Editing a minibinder against the thioesterase PaaI

The target was the hydroxyphenylacetyl-CoA thioesterase PaaI from Gammaproteobacteria.

Target sequence: MQTSTQTQQALAEACVNTLYQRDVASQDLGMKLISIAPGQVVMEMKITEKMLNGHKICHGGYIFALADSTFAFASNSENFSSVATDCMIDYVKPGKLNDLLTARAKQIDQGKRVGYYDVSITNQEGVKVAHFRGKSYRLGGAILDEDGESK

Starting binder, the first reference: DERRSPAAQLIILRGRRTVIVIVFAERGEHELFFVSRFRRSPDPAADERRARRIARAALRRFLEENR

Backbone model:
């Protein structure tokens, strides 16, 4: 069935915003939703002093968390409840204090159950900091029911 | 719940010098939390293949031991 682009967009926004509002971890780390589309999510996170290691560069775990959250929102944006089965991150360049990291998740392919997503992470100068790949698995349920509530 | 959690999850972290492989798996009341490390090579695809081989071996042993 051909559905309108506006219907798919509205569904993506509802799904991702519902999940983000419940995601205390992502909010606590200062992750902000920048844009939402079906299978695509952009988030930002500023590197703060508490995230630095002893060499004054960002711990990779925080960069992984940004990539993982962005991937999770993208993989759930079409109202199929989904979880990660595997992921890989390649750290390309260090993140530095006060860098504004932008994570851009993009659905590469989606079968019945398994989806593949890339997440590119750049700093405020467009320099690539990391690249993440995630594989998702659709559980068979929805995030939102017909009334916009989960059961 | 089987619908919400696949049998295993694999995380590969390719850092500056080290590749870290993490596998989480569940079977009944048994759990696997496996971590392995090896030296990063210049070839990301080779590193990924090696990481996946290590992960599969760990998962296979876990499943065989907890049939």
């Amino acid at each position: 069935m051909q559905t309108s682009t506006q219907t798919q967009q509205a569904l993506a926004e509802a799904c991702v915003n519902t999940l983000y509002q419940r995601d205390v971890a992502s909010q606590d780390l200062g992750m902000k939703l920048i844009s939402i589309a079906p299978g695509q999510v952009v988030m930002e996170m500023k590197i703060t002093e508490k995230m630095l290691n002893g060499h004054k560069i960002c711990h990779g775990g925080y960069i992984f968390a940004l990539a993982d959250s962005t991937f999770a929102f993208a993989s759930n944006s079409e109202n199929f409840s989904s979880v990660a089965t595997d992921c890989m991150i390649d750290y390309v360049k260090p993140g530095k204090l006060n860098d504004l990291l932008t994570a851009r998740a993009k659905q590469i392919d989606q079968g019945k159950r398994v989806g593949y997503y890339d997440v590119s992470i750049t700093n405020q100068e467009g320099v690539k900091v990391a690249h993440f790949r995630g594989k998702s698995y659709r559980l068979g349920g929805a995030i939102l029911d017909e009334d916009g509530e989960s059961k | 719940d089987e619908r919400r959690s696949p049998a295993a999850q694999l995380i590969i972290l390719r850092g500056r010098r080290t590749v870290i492989v993490i596998v989480f798996a569940e079977r009944g009341e048994h759990e696997l939390f496996f971590v392995s490390r090896f030296r990063r090579s210049p070839d990301p695809a080779a590193d990924e293949r090696r990481a996946r081989r290590i992960a599969r071996a760990a998962l296979r042993r876990f499943l065989e031991e907890n049939r």

All structures and effects described here were computed, and none was confirmed by experiment.

The first variant changed the binder's R to H at position 52, and predicted binding stayed about the same. On the binder's helix, R52 had formed a salt bridge with target D86 while lying near the like charge of target R133. Histidine only grazed D86, so losing an attraction and a repulsion together may have evened out.

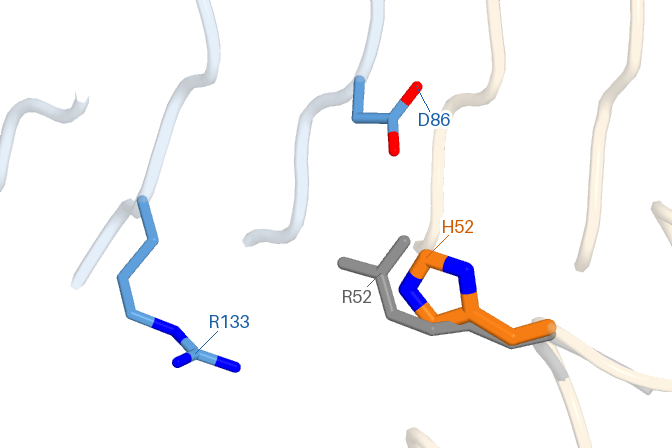
R to H at position 52 near target D86 and R133, with the old side chain gray, the new one orange and target residues blue. Throughout, dashed lines are the polar contacts of just the one model drawn; a bond that most other predictions lack is treated as absent in the text.

Changing A to H at position 8 was predicted to be harmless. Both residues, on the binder's first strand, only brushed target T85, so the added ring found little to engage.

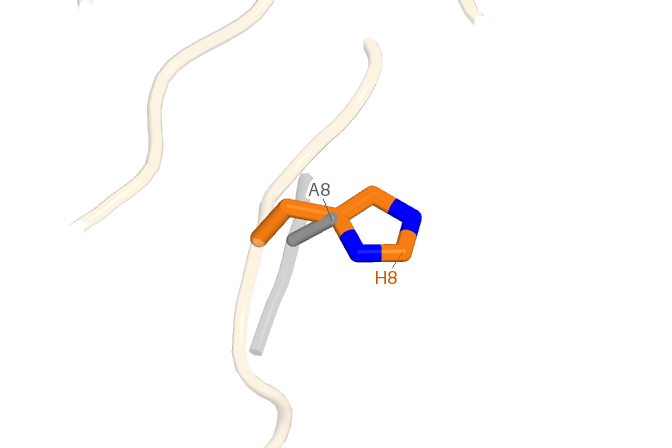
A to H at position 8, with no target residue close enough to draw.

With R to H at position 40, the design became a far poorer predicted binder. This loop arginine had made a salt bridge with target D90, and the variant could not be placed reliably. Histidine is shorter and mostly uncharged, so it probably could not sustain that pairing.

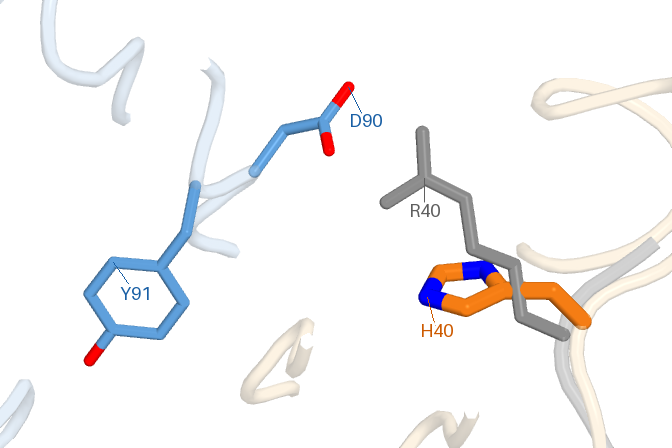
R to H at position 40, laid onto the reference pose beside target D90 and Y91.

The edit R to F at position 16 was predicted to boost binding greatly. The arginine, in a binder loop, had made no lasting contact, whereas phenylalanine settled against target Y91, V92, K93 and P94. Those residues offer rings and hydrocarbon surface that plausibly suit a flat, nonpolar side chain. This variant became the reference.

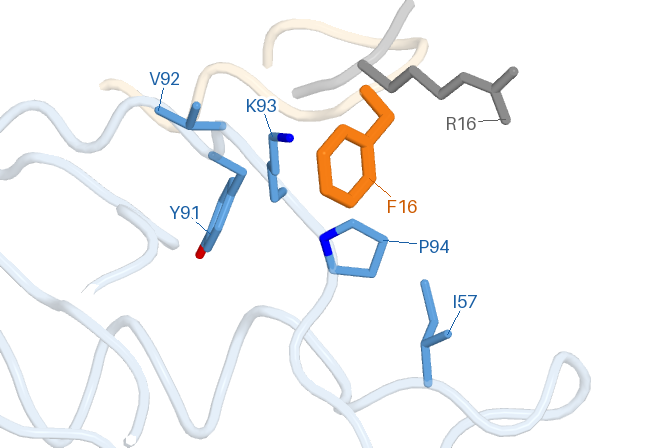
R to F at position 16, with target I57 and Y91 through P94.

A variant combining A to W at position 8, I to V at position 12 and E to L at position 48 was predicted to bind much more weakly. The binder's W8 hardly reached the target, and V12 kept its backbone hydrogen bonds to target C87 and I89 and its contact with M88. On the helix, L48 still touched target M88 but lost the salt bridge to R133. That loss may have mattered, though no edit was isolated.

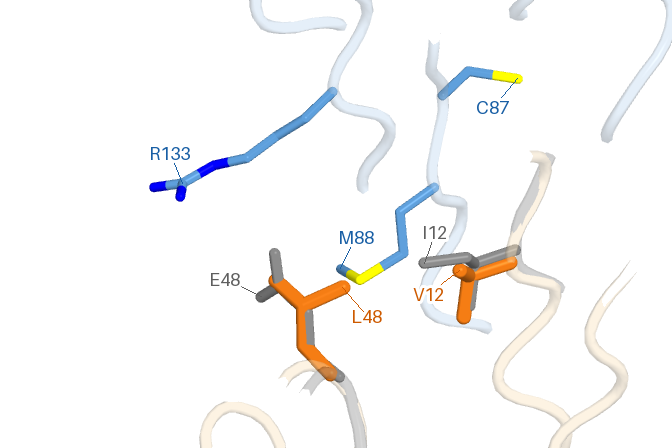
I to V at position 12 and E to L at position 48, with target C87, M88 and R133.

Together, F to S at position 16, P to Y at position 44 and R to K at position 52 were predicted to be very harmful. The small, polar serine gave up the contacts with target Y91 through P94, and lysine lost the bridge to target D86, while tyrosine gained packing against target M88 and D90. Removing the ring at 16 was a likely cause, given its earlier benefit.

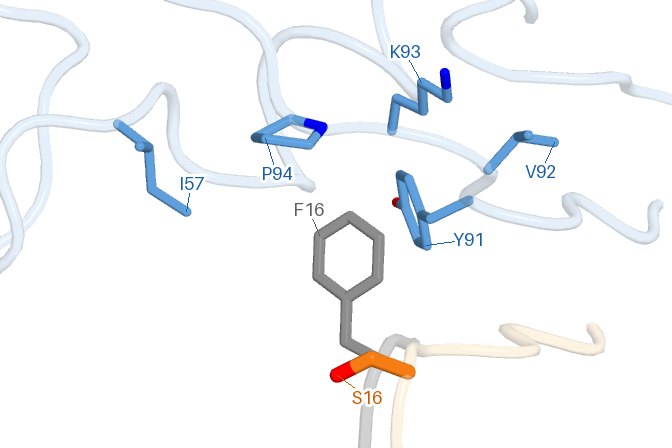
F to S at position 16, with target I57 and Y91 through P94.

Replacing R with Q at position 4 left predicted binding essentially unchanged, and the reference stood. In the binder's opening loop, arginine had skimmed target Y137 and L139, and glutamine skimmed only L139. There was apparently little to lose.

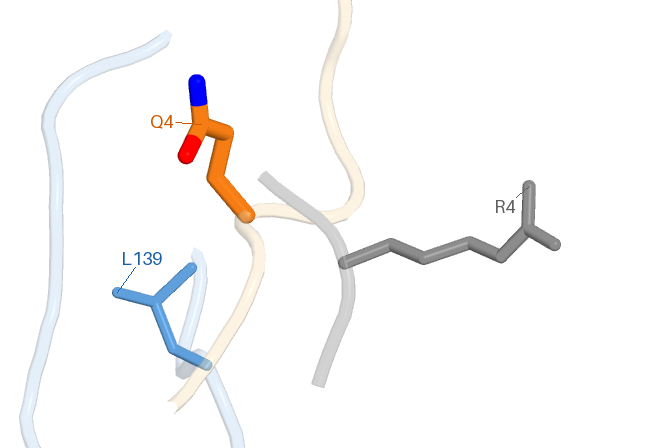
R to Q at position 4 near target L139, with the old binder laid onto the new pose.

The edit R to W at position 14 was predicted to diminish binding sharply. From the first strand, R14 had lain against target M88 and D90, formed a salt bridge with D90, and made backbone hydrogen bonds to I89 and Y91. No dependable pose emerged with tryptophan, which lacks the charge and may be too bulky beside the paired backbones.

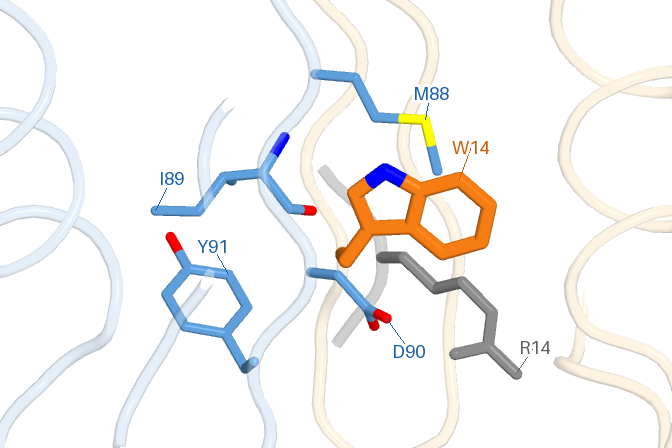
R to W at position 14, laid onto the reference pose beside target M88 through Y91.

Making R to Q at position 3, L to K at position 10 and E to R at position 48 gave a much poorer predicted binder. The binder's Q3 lost only glancing contacts, and K10 kept its backbone bonds to target T85 and C87. R48 could not pair with target R133, being positive itself, and the binder's R52 lost its bridge to target D86. Excess positive charge may explain the result, but the edits' shares were unresolved.

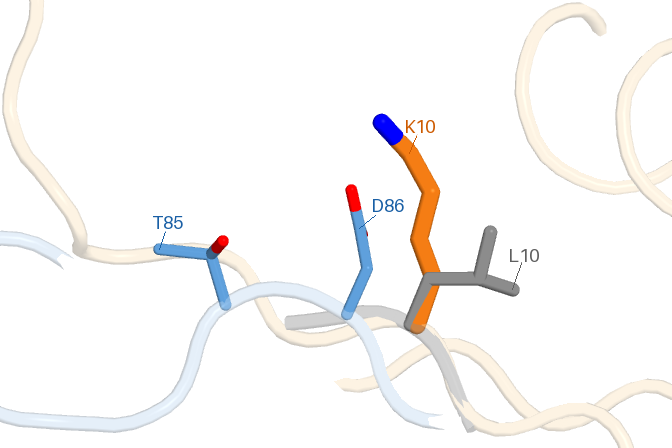
L to K at position 10, with target T85 and D86.

Changing E to Y at position 2 made no real difference to predicted binding. A hydrogen bond involving the backbone, between this loop residue and target R113, gave way to light touches on R113 and Y137. The binder's tip seemed to contribute little.

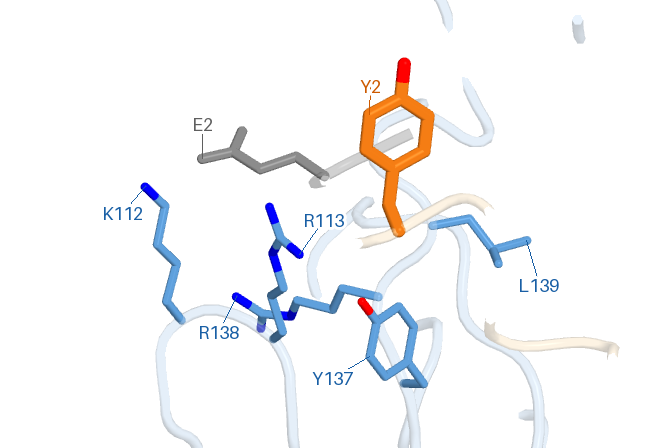
E to Y at position 2, with target K112, R113 and Y137 through L139.

The next variant carried D to L at position 1, R to H at position 3 and F to A at position 16, and was predicted to bind far more weakly. Its position on the target was uncertain. The binder's D1 and R3 had made little or no contact, so suspicion fell on alanine, whose methyl group is too small to cover target Y91 through P94.

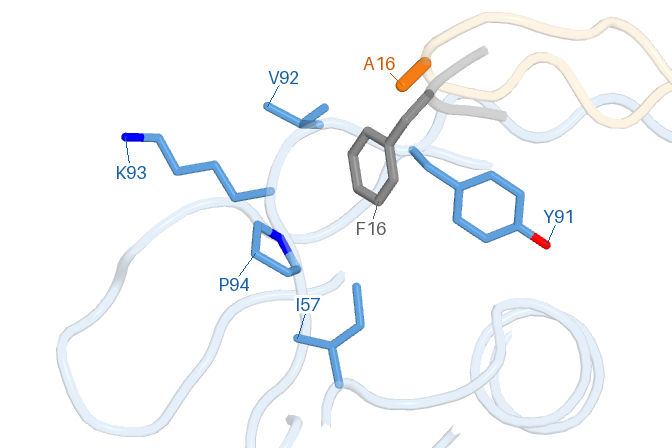
F to A at position 16, with target I57 and Y91 through P94.

On its own, E to W at position 48 was predicted to be harmful. Tryptophan rested on target M88 and D90 but could not bridge to R133. The binder's R14 also lost contact with target M88, and its R52 lost the bridge to D86, suggesting that the large ring disturbed its neighbors.

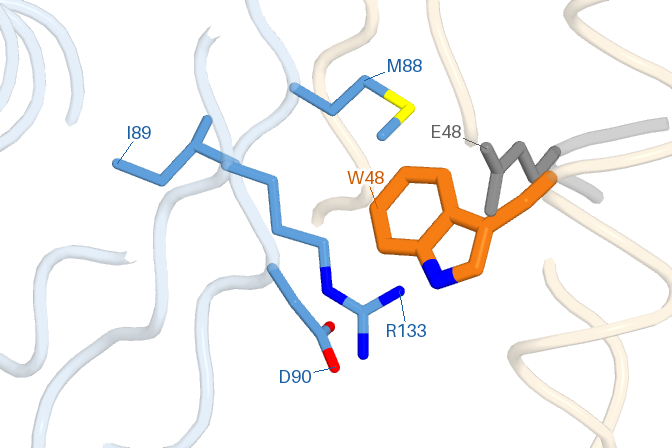
E to W at position 48, with target M88 through D90 and R133.

Predicted binding fell steeply with Q to E at position 9, F to R at position 16 and T to V at position 18, and no trustworthy pose was found. Restoring the binder's R16 presumably undid the ring's benefit. E9 added a charge where glutamine had touched target T85, and the binder's T18 had lacked stable contacts; their effects could not be separated.

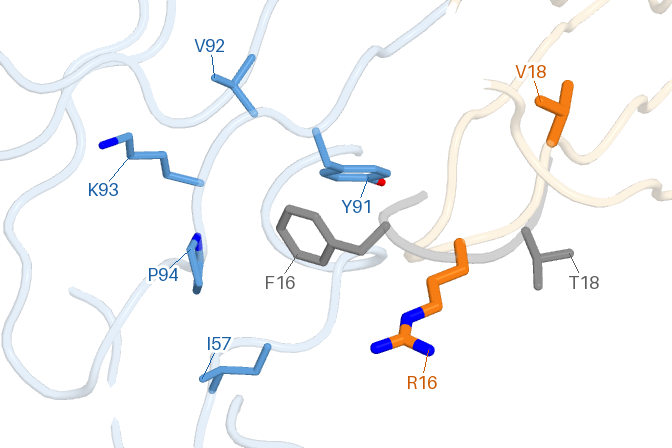
F to R at position 16 and T to V at position 18, laid onto the reference pose beside target I57 and Y91 through P94.

Shortening E to D at position 48 was predicted to diminish binding greatly. Aspartate kept both the packing on target M88 and the salt bridge with R133, and the binder's R52 was no longer near R133. These contacts did not explain the drop. Glutamate's extra reach or better fit in a helix may matter, since charge alone was not enough.

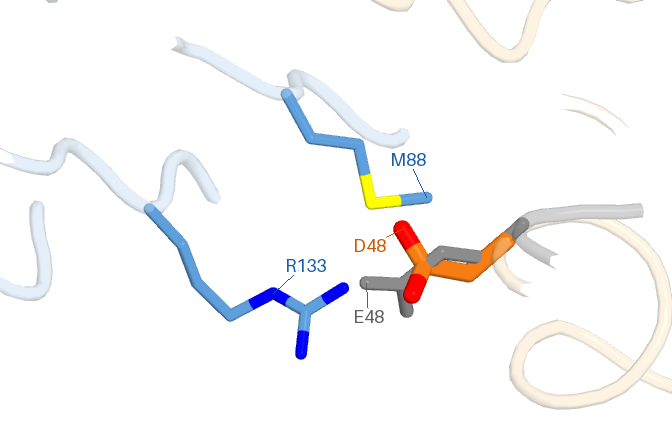
E to D at position 48, with target M88 and R133.

With P to Y at position 44 alone, the design was predicted to bind more tightly. Proline, on the binder's helix, had scarcely met target D90, while tyrosine lay against both M88 and D90, probably covering more surface. Its earlier companions at positions 16 and 52 had apparently masked this benefit. The variant became the reference, carrying F16 and Y44.

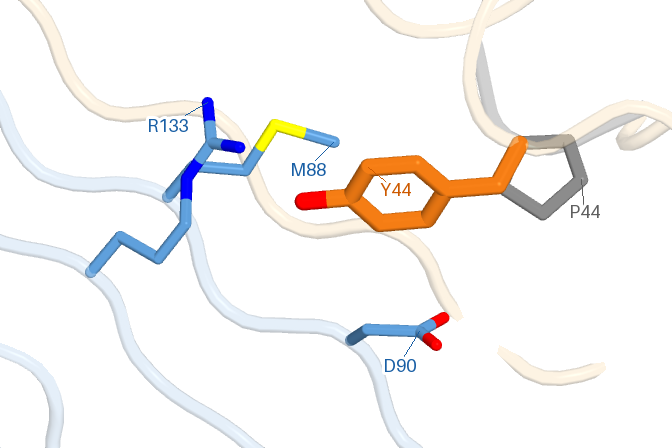
P to Y at position 44, with target M88, D90 and R133.

Combining D to S at position 1, E to K at position 2 and R to Y at position 40 produced a far poorer predicted binder with no reliable placement. In the reference, R40 bridged to target D90 and hydrogen-bonded to the backbone of target Y91. The other two positions were peripheral, so losing this arginine was the likeliest cause, consistent with the histidine result.

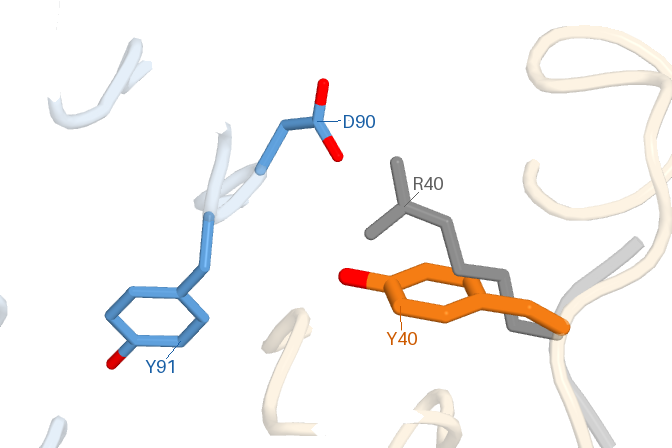
R to Y at position 40, laid onto the reference pose beside target D90 and Y91.

The set of E to D at position 2, Y to S at position 44 and E to L at position 48 was predicted to be very harmful. Serine lost the packing on target M88 and D90, leucine lost the bridge to target R133, and the binder's R14 slipped off M88. Both helix edits could have contributed, whereas position 2 lost only a faint touch.

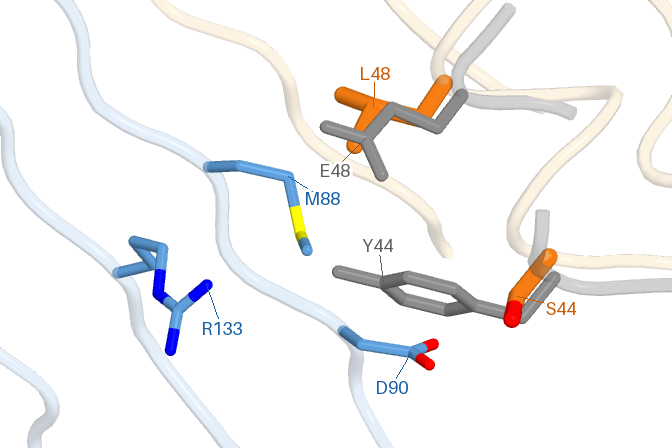
Y to S at position 44 and E to L at position 48, with target M88, D90 and R133.

A variant with R to Q at position 4, Q to L at position 9 and L to M at position 13 was a better predicted binder. On the first strand, L9 packed against target A84 as well as T85, and M13 kept leucine's contacts with target F64 and I89. The binder's Q4 remained peripheral and had been neutral alone. Improved nonpolar packing along the strand was therefore plausible, though neither strand edit was isolated. All three edits entered the reference.

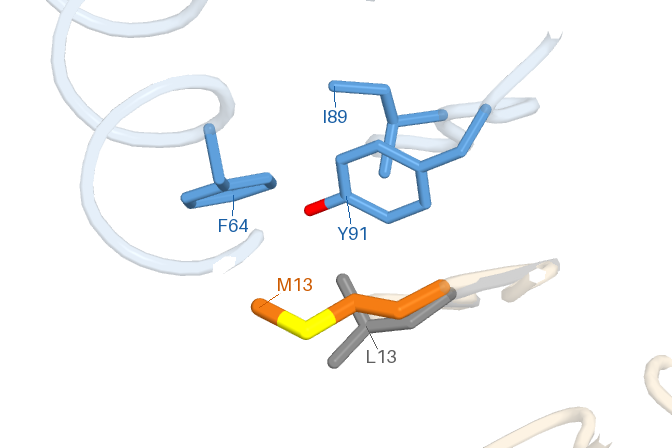
L to M at position 13, with target F64, I89 and Y91.

With L to K at position 10, M to R at position 13 and R to K at position 52, the design was predicted to bind much more weakly, and its pose was unresolved. Arginine at 13 would bring a charge against nonpolar target F64 and I89, a likely penalty. The binder's L10 and R52 had both contacted target D86, so those edits may also have contributed.

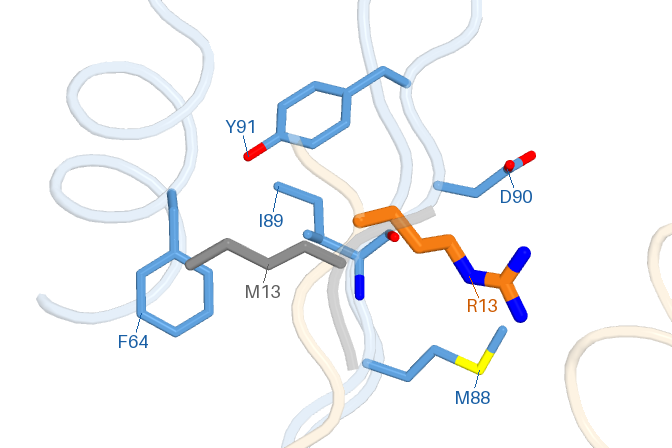
M to R at position 13, laid onto the reference pose beside target F64 and M88 through Y91.

The best design overall carried Q4, L9, M13, F16 and Y44. It was a far better predicted binder than the start, with a confidently modelled interface.

Final sequence: DERQSPAALLIIMRGFRTVIVIVFAERGEHELFFVSRFRRSPDYAADERRARRIARAALRRFLEENR

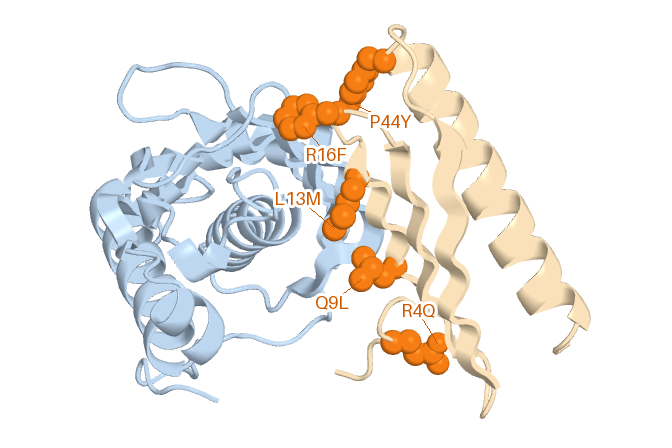
The final complex, with the target pale blue, the binder pale orange and the side chains that differ from the start as orange spheres.

For this target, the predictions favor a binder strand that pairs, through the backbone at positions 10, 12 and 14, with target T85, C87, I89 and Y91. They favor nonpolar side chains along it, with binder positions 11 and 13 against target F64 and, more tentatively, leucine at 9 against target A84 and T85. The clearest gains came from aromatic rings: binder F16 on target Y91 through P94, and binder Y44 on target M88 and D90.

The predictions also favor arginines at binder positions 14 and 40 for target D90, and glutamate specifically at 48 for target M88 and R133. Binder positions 2, 4, 8 and 52 each tolerated a single edit. The changes to avoid are removing either ring, replacing R14, R40 or E48, and, on evidence from combined edits only, adding charge at binder positions 9, 10 or 13.